The starting design was a 115-residue nanobody (VHH) directed at a DUF309 domain-containing protein from Bacillaceae. How it sat on that target was uncertain, since modelling gave it no reliable placement. Every structure described here, and every gain or loss in binding, was a computational estimate rather than a measurement.

Target sequence: MYPEEYIQYLVHFHADRDYFECHEVLEEYWKEADPRNKDSVWVGLILFAVSAYHHRRGNFKGAERTLRKSRSILDKVPLQLKELGISAREFTLLISGRLEGIAKGEPYSSPFIPLADHELASLCIRTAESLGLVWGSPSDLSDRMLIHRHSMRDRTDVILERKAAWDARNDTE

Starting nanobody: QLQLVESGGGLVQAGGSMRLSCAASRNINRYLVGWHRQAPGKQRELVAKIYLRRTIYADSVKGRFTISRDNTKNTVYLQMNSLKVEDTAVYYCAAPQLSGPFDYWGQGTQVTVSS

Computed backbone of the complex, before any changes:
């Protein structure tokens, strides 16, 4: 039995590729469920979607930084990934491959989180269909609202403020 | 628990317009919210539904009805234009859970279109 917010994350991640919504739905859930745990599996999943968002926009530095942080969290919680129906081994391989691609400047491609639980995958597919979405669709790069959503919403400012504060504290340049 | 309250129904002449409102007791941005209708002696049917930025309409209302949402007011609207006598029904707002067992329904609002 999976949280409804996790199902929504998976559907938005794989059907309409709305990574900003992925971030928002799990952030709200994480704040209610596990607010003190910055190493939560939910934070790791949020950062994975945020990395995909940045990569799709051509922000390679943001994509790399968020994905490295996602990996560092998710490497610590393989049992929680398994409990969420994710193949932890395959997910680790996916993350490492995307980090290598980002470092080489490879263009964005739409990732698939490796779901080992077939009932979860079936539920997500049916949920996507009930919303008028198609599971497994690539990003619609012509949809300017999807690609540039943060520039029209306040949530981007929160993300940039956290990043700017982090960069300022760690900037040796 | 989510509560839904419809308003805006009433009597209108054919060809006229009407706006229905569905006020929710909490944020409904991530709910699949739909308008359904039931005419006397008929089964309840979907009219329109909205999820985030996506909308779906029954064929019988396409081009005449528009569903929209105002998240600051936790309210979903149904703008009904070019009304026909066949649109006469009780209109219900509903929000099924995506993975849960419960559907949330309002009490309904009567829309009567006179010739």
């Amino acid at each position: 039995m999976y949280p409804e917010e996790y199902i929504q994350y998976l559907v938005h991640f794989h059907a309409d590729r709305d990574y900003f919504e992925c971030h928002e739905v799990l952030e709200e859930y994480w704040k209610e469920a596990d607010p003190r745990n910055k190493d939560s599996v939910w934070v790791g999943l949020i950062l994975f979607a945020v990395s995909a968002y940045h990569h799709r926009r051509g922000n390679f530095k943001g994509a790399e930084r968020t994905l490295r942080k996602s990996r560092s969290i998710l490497d610590k919680v393989p049992l929680q990934l398994k409990e969420l129906g994710i193949s932890a081994r395959e997910f680790t391989l996916l993350i490492s491959g995307r980090l290598e691609g980002i470092a080489k400047g490879e263009p964005y491609s739409s990732p698939f989180i490796p779901l080992a639980d077939h009932e979860l995958a079936s539920l997500c597919i049916r949920t996507a269909e009930s919303l008028g979405l198609v599971w497994g669709s690539p990003s619609d790069l012509s949809d300017r609202m999807l690609i540039h959503r943060h520039s029209m919403r306040d949530r981007t400012d929160v993300i940039l403020e956290r990043k700017a504060a982090w960069d300022a504290r760690n900037d040796t340049e | 628990q989510l509560q839904l309250v419809e308003s805006g129904g009433g009597l209108v002449q054919a060809g006229g317009s009407m706006r229905l409102s569905c006020a929710a007791s909490r944020n409904i941005n991530r709910y699949l919210v739909g308008w359904h209708r039931q005419a006397p002696g008929k089964q309840r049917e979907l009219v329109a539904k909205i999820y985030l930025r996506r909308t779906i309409y029954a064929d019988s209302v396409k081009g005449r009805f528009t569903i929209s949402r105002d998240n600051t007011k936790n309210t979903v609207y149904l703008q009904m234009n070019s009304l026909k006598v066949e649109d006469t029904a009780v209109y219900y707002c509903a929000a099924p859970q995506l993975s849960g067992p419960f559907d949330y329904w309002g009490q309904g609002t009567q829309v009567t279109v006179s010739s």

Residues are numbered sequentially along each chain, not by an antibody scheme. Each trial made one edit to the working design, meaning the best nanobody up to that point.

## Trial 1: Lys49 to leucine

With leucine in place of Lys49 in the binder's CDR2, predicted binding weakened. Neither version could be placed reliably on the target, so contacts could not explain the difference. The starting design remained the working design.

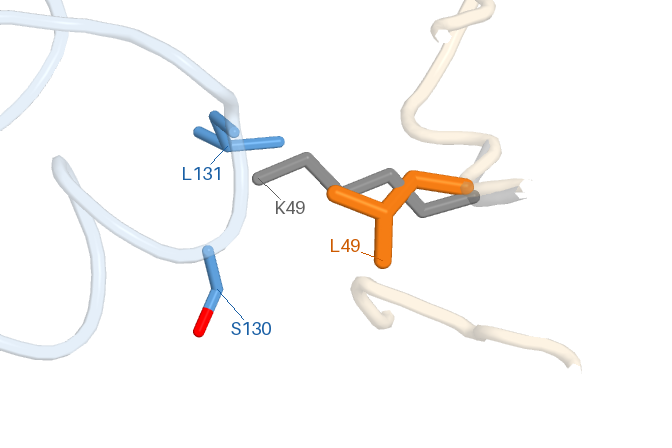
Leucine (orange) in place of Lys49 (gray), with target Ser130 and Leu131 (blue) and the old binder laid onto the new pose. Here and below, any dashes link polar atoms that lie close in one sampled model; the text follows the consensus of the predictions, so the two can differ.

## Trial 2: Arg54 to tyrosine

Tyrosine in place of Arg54 in CDR2 was predicted to make binding stronger. The previously unsettled nanobody now had a defined pose, in which Tyr54 hydrogen-bonded to target Asp16 and lay against both that residue and target Leu133. A ring tipped with a hydroxyl plausibly suited this meeting of acidic and nonpolar surface. The edit was carried forward.

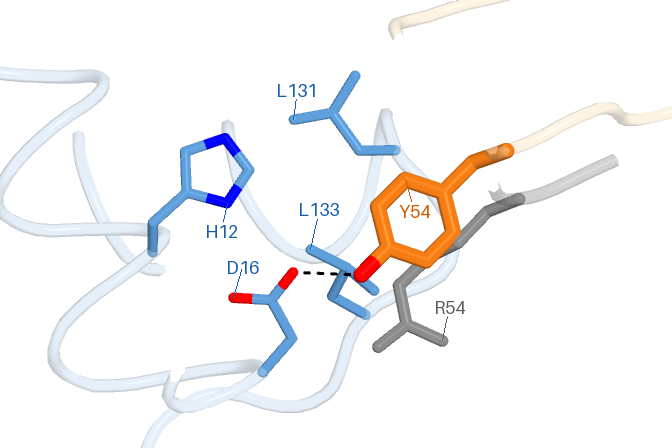
Tyrosine in place of Arg54, with target His12, Asp16, Leu131 and Leu133.

## Trial 3: Ser99 to aspartate

The form with aspartate in place of Ser99 in CDR3 performed far worse in the model than the working design. Serine had rested against target Ile7, whereas the variant had no dependable pose. A carboxylate was probably costly to bury beside that hydrophobic side chain. Serine stayed.

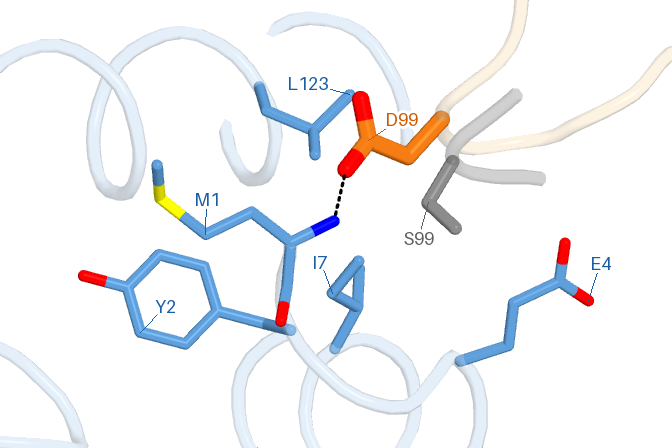
Aspartate in place of Ser99, with target Met1, Tyr2, Glu4, Ile7 and Leu123.

## Trial 4: Gln97 to aspartate

With aspartate in place of Gln97 in CDR3, computed binding weakened. Glutamine had only grazed target Glu4, yet the edit left the binder's placement uncertain. Repulsion between the two acids seemed a likelier cause than the loss of so light a contact. The edit was dropped.

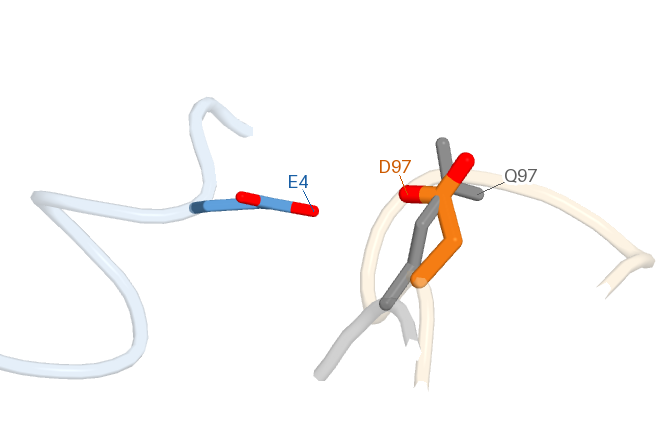
Aspartate in place of Gln97, with target Glu4.

## Trial 5: Leu52 to arginine

On this prediction, arginine in place of Leu52 in CDR2 would make binding weaker. Leucine had leaned on target Glu21, and although arginine might in principle have paired with that acid, no convincing pose emerged. The spot may have suited a compact nonpolar group better than a long charged one. Leucine was retained.

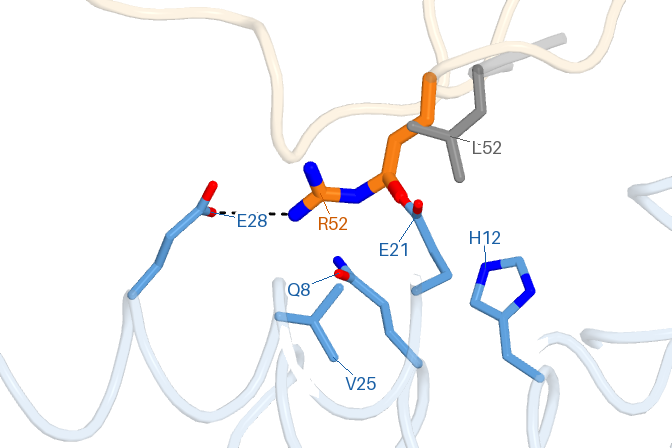
Arginine in place of Leu52, with target Gln8, His12, Glu21, Val25 and Glu28.

## Trial 6: Lys49 to leucine

The form with leucine in place of Lys49, now alongside binder Tyr54, was predicted to perform far worse than the working design. Lysine had donated a hydrogen bond to the backbone of target Ser130. A leucine side chain has no donor, which may explain why the variant could not be positioned with confidence. Lysine stayed.

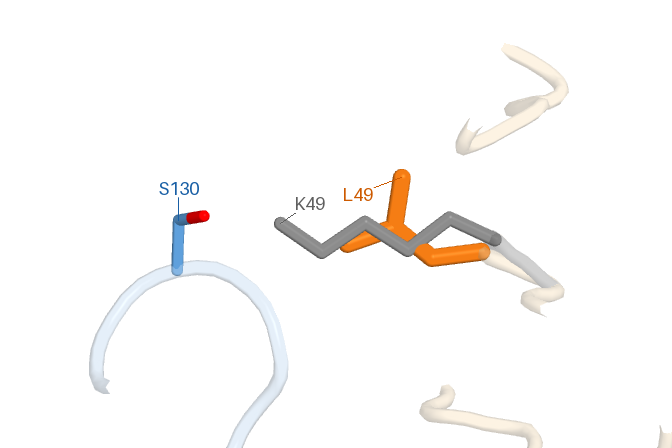
Leucine in place of Lys49, with target Ser130 and the variant laid onto the earlier design's pose.

## Trial 7: Arg53 to leucine

With leucine in place of Arg53 in CDR2, modelled binding weakened sharply. Arginine had formed salt bridges with Asp16 and Asp18 of the target, and without it the pose became unreliable. Those pairings apparently outweighed any repulsion from the target's nearby Arg149. The edit was set aside.

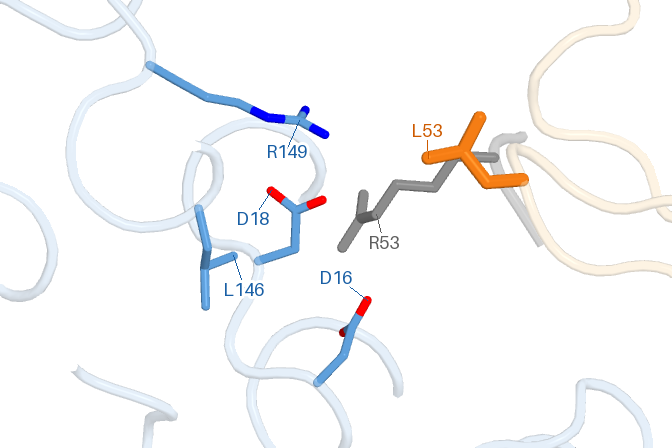
Leucine in place of Arg53, with target Asp16, Asp18, Leu146 and Arg149.

## Trial 8: Lys49 to valine

Valine in place of Lys49 was predicted to make binding much weaker. Like leucine, valine could not supply the side-chain hydrogen bond to the backbone of target Ser130, and it too left the placement in doubt. Together they suggested that lysine's reach and amino group mattered, and lysine was kept.

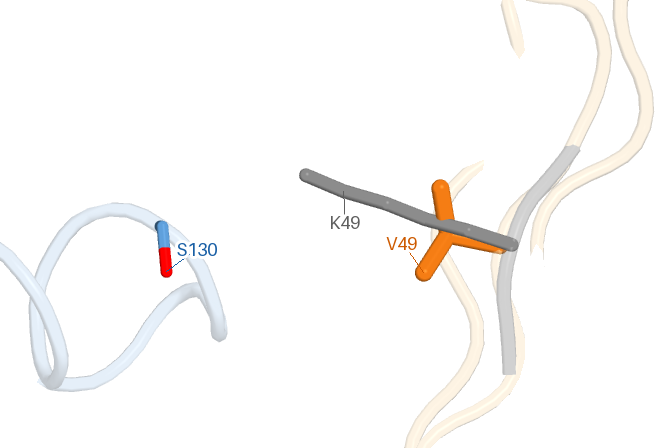
Valine in place of Lys49, with target Ser130 and the variant laid onto the earlier design's pose.

## Trial 9: Leu98 to isoleucine

The form with isoleucine in place of Leu98 in CDR3 performed better in the model than the working design. Leucine had lain against target Gln8. Isoleucine kept that contact, also met target Glu4, Thr127 and Leu131, and made a backbone hydrogen bond to Glu4.

Nearby, binder Gln97 settled against target Glu4, and binder Ser99 reached target Leu123. Branching closer to the backbone seemed to let the loop fit the target's helices more snugly. The edit joined Tyr54 in the working design.

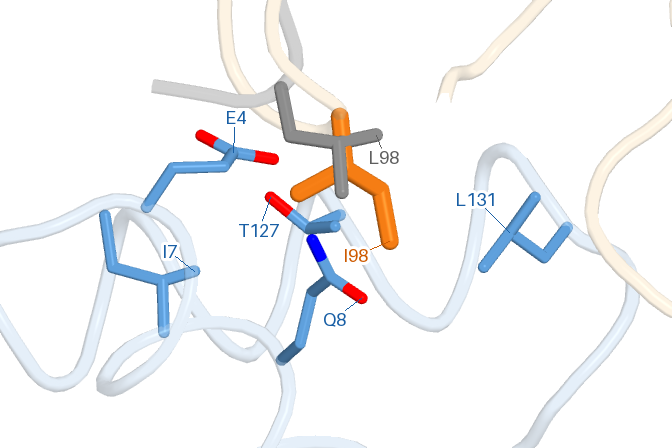
Isoleucine in place of Leu98, with target Glu4, Ile7, Gln8, Thr127 and Leu131.

## Trial 10: Arg53 to tyrosine

With tyrosine in place of Arg53, predicted binding fell steeply. Tyrosine could donate a hydrogen bond but could not reproduce the salt bridges to target Asp16 and Asp18, and no trustworthy pose resulted. As with leucine here, the missing positive charge was the likely cause. Arginine stayed.

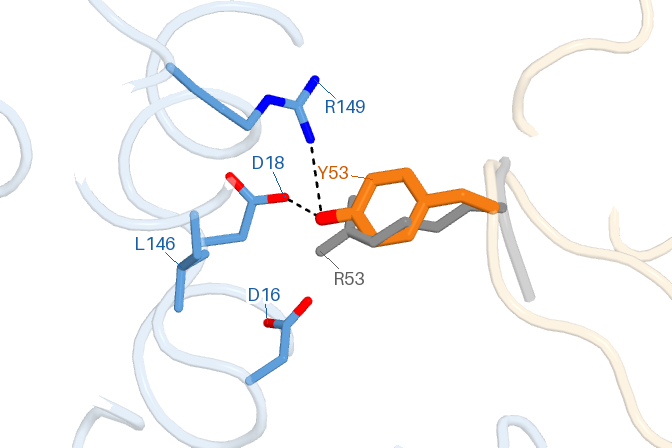
Tyrosine in place of Arg53, with target Asp16, Asp18, Leu146 and Arg149.

## Trial 11: Arg30 to leucine

On this prediction, leucine in place of Arg30 in CDR1 would make binding far weaker. Arginine had stretched along a target helix, forming salt bridges with Glu21 and Glu28 and resting on Glu24 and Val25. The variant had no clear placement, suggesting that nonpolar bulk alone could not serve this acidic face. It was not kept.

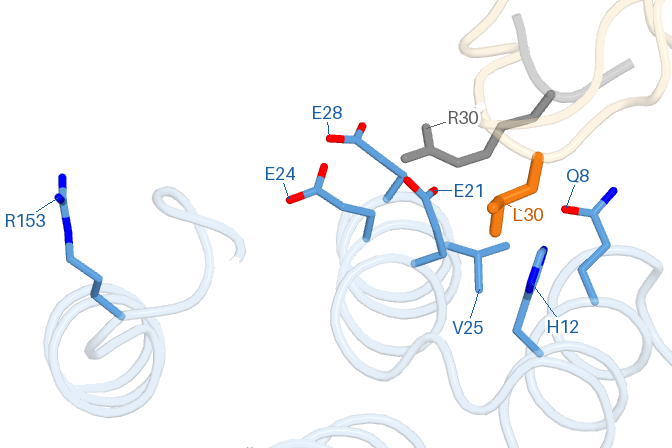
Leucine in place of Arg30, with target residues including Glu21, Glu24, Val25 and Glu28.

## Trial 12: Tyr54 to isoleucine

The form with isoleucine in place of Tyr54 was predicted to perform worse than the working design. Isoleucine still touched target Leu133 and added target Leu131, but gave up both the hydrogen bond and the packing with target Asp16. Binder Arg53 also lost its salt bridge to Asp16, so tyrosine may have helped position its neighbour. Tyrosine was retained.

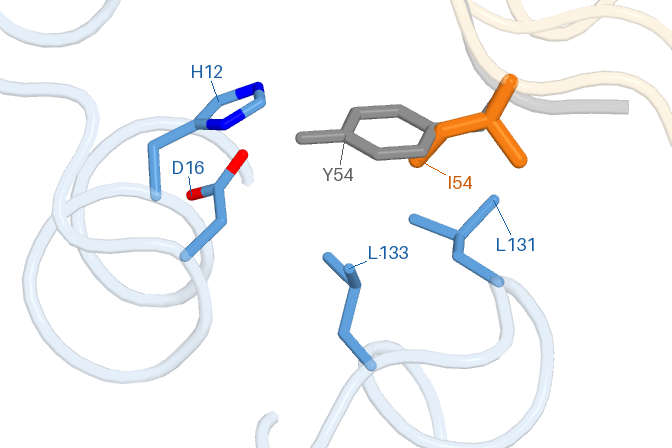
Isoleucine in place of Tyr54, with target His12, Asp16, Leu131 and Leu133.

## Trial 13: Arg30 to glutamate

With glutamate in place of Arg30, computed binding weakened greatly. The edit put a negative charge where arginine had paired with target Glu21 and Glu28, and the binder's position became uncertain. Repulsion probably compounded the loss of the salt bridges. The working design was unchanged.

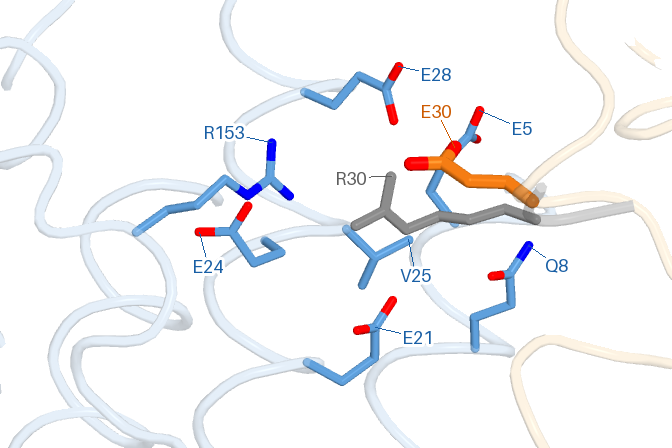
Glutamate in place of Arg30, laid onto the earlier design's pose, with target residues including Glu21, Glu24, Val25 and Glu28.

## Trial 14: Ile98 to aspartate

Aspartate in place of Ile98 was predicted to make binding much weaker. Isoleucine had nestled among target Glu4, Gln8, Thr127 and Leu131, whereas the variant could not be reliably placed. Aspartate likely offered too little nonpolar surface while bringing a like charge near Glu4. Isoleucine stayed.

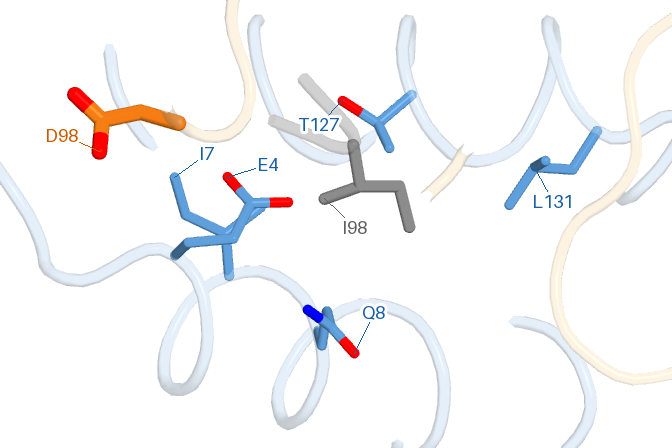
Aspartate in place of Ile98, laid onto the earlier design's pose, with target Glu4, Ile7, Gln8, Thr127 and Leu131.

## Trial 15: Arg30 to glycine

The form with glycine in place of Arg30 performed far worse in the model than the working design. No side chain remained to pair with target Glu21 and Glu28 or cover target Glu24 and Val25, and the pose was unresolved. With leucine and glutamate also costly, the position appeared to need a long, positive side chain. Arginine was kept.

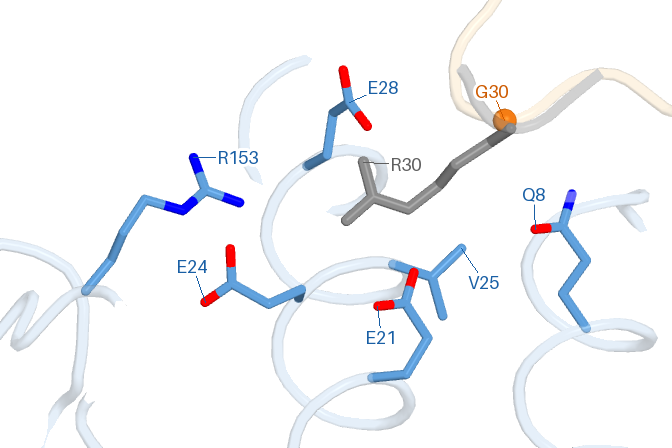
Glycine in place of Arg30, laid onto the earlier design's pose, with target residues including Glu21, Glu24, Val25 and Glu28.

## Trial 16: Leu52 to arginine

With arginine in place of Leu52, this time in a binder carrying Ile98, predicted binding dropped sharply. Leucine's contact with target Glu21 again gave way to an uncertain placement. Arginine may have been too long for the space, or too near the positive charge of binder Arg53. The edit was discarded.

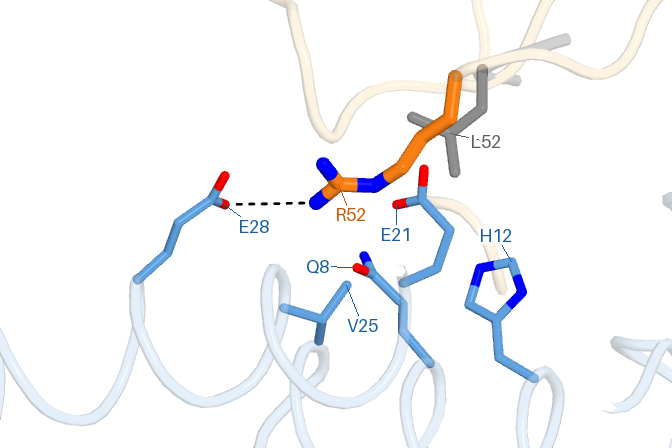
Arginine in place of Leu52, with target Gln8, His12, Glu21, Val25 and Glu28.

## Trial 17: Ile56 to tyrosine

On this prediction, tyrosine in place of Ile56 in CDR2 would make binding weaker. Isoleucine had made a hydrophobic contact with target Leu131, while tyrosine found no consistent partner on the target. The larger ring presumably could not settle into the same space. Isoleucine remained.

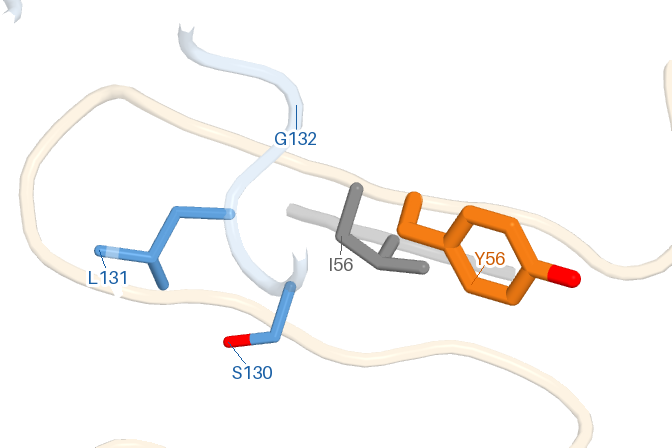
Tyrosine in place of Ile56, with target Ser130, Leu131 and Gly132.

## Trial 18: Pro96 to glycine

The form with glycine in place of Pro96 in CDR3 was predicted to perform far better than the working design. Neither residue held a lasting contact with the target, and binder Ile98 even lost its packing against target Glu4, so the contacts did not explain the gain. Removing proline's backbone constraint may have let the loop adopt a more favorable shape. The edit was kept.

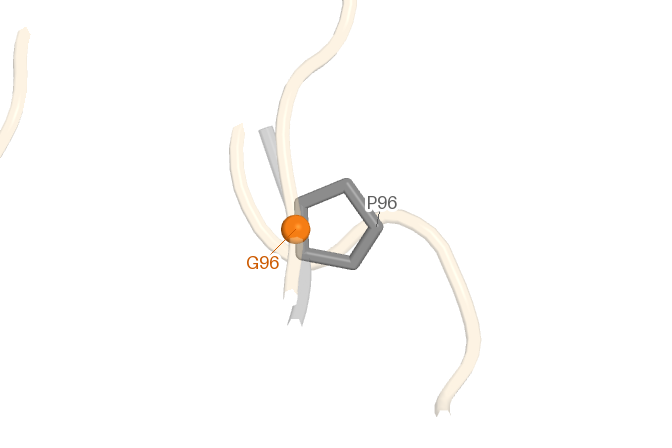
Glycine in place of Pro96, with no target residue close enough to be drawn.

## The final design

The best design overall carried tyrosine in place of Arg54, glycine in place of Pro96 and isoleucine in place of Leu98. It was predicted to bind far better than the start, and its interface was modelled with confidence.

Final sequence: QLQLVESGGGLVQAGGSMRLSCAASRNINRYLVGWHRQAPGKQRELVAKIYLRYTIYADSVKGRFTISRDNTKNTVYLQMNSLKVEDTAVYYCAAGQISGPFDYWGQGTQVTVSS

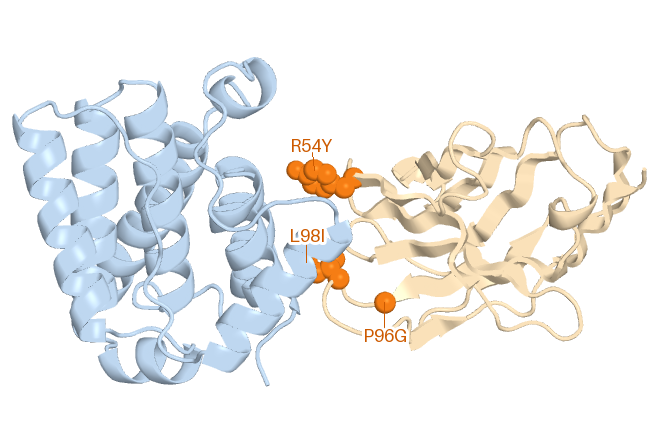
The whole final complex, with the target pale blue, the binder pale orange and the side chains that differ from the start as orange spheres.

## What this target wants from a binder

The predictions favored positive side chains at particular points on a largely acidic site. Binder Arg30 bridged target Glu21 and Glu28, binder Arg53 paired with target Asp16 and Asp18, and binder Lys49 reached the backbone of target Ser130.

Around these, they favored close-fitting neutral residues: tyrosine at binder position 54 to serve both target Asp16 and Leu133, leucine at 52 against target Glu21, and isoleucine at 56 against target Leu131. Binder Tyr51 hydrogen-bonded to target Gln8 and His12 and touched target Leu131, though it was never varied. In CDR3, the preferred stretch was flexible Gly96 followed by uncharged Gln97, Ile98 and Ser99, the last three meeting target Glu4, Gln8, Leu123 and Thr127.

The predictions argued against removing the positive residues at binder positions 30, 49 and 53, putting aspartate at 97 to 99, or trading tyrosine for isoleucine at 54 or the reverse at 56. Nor did the acidic surface welcome positive charge everywhere, since arginine fared worse than leucine at 52 and worse than tyrosine at 54.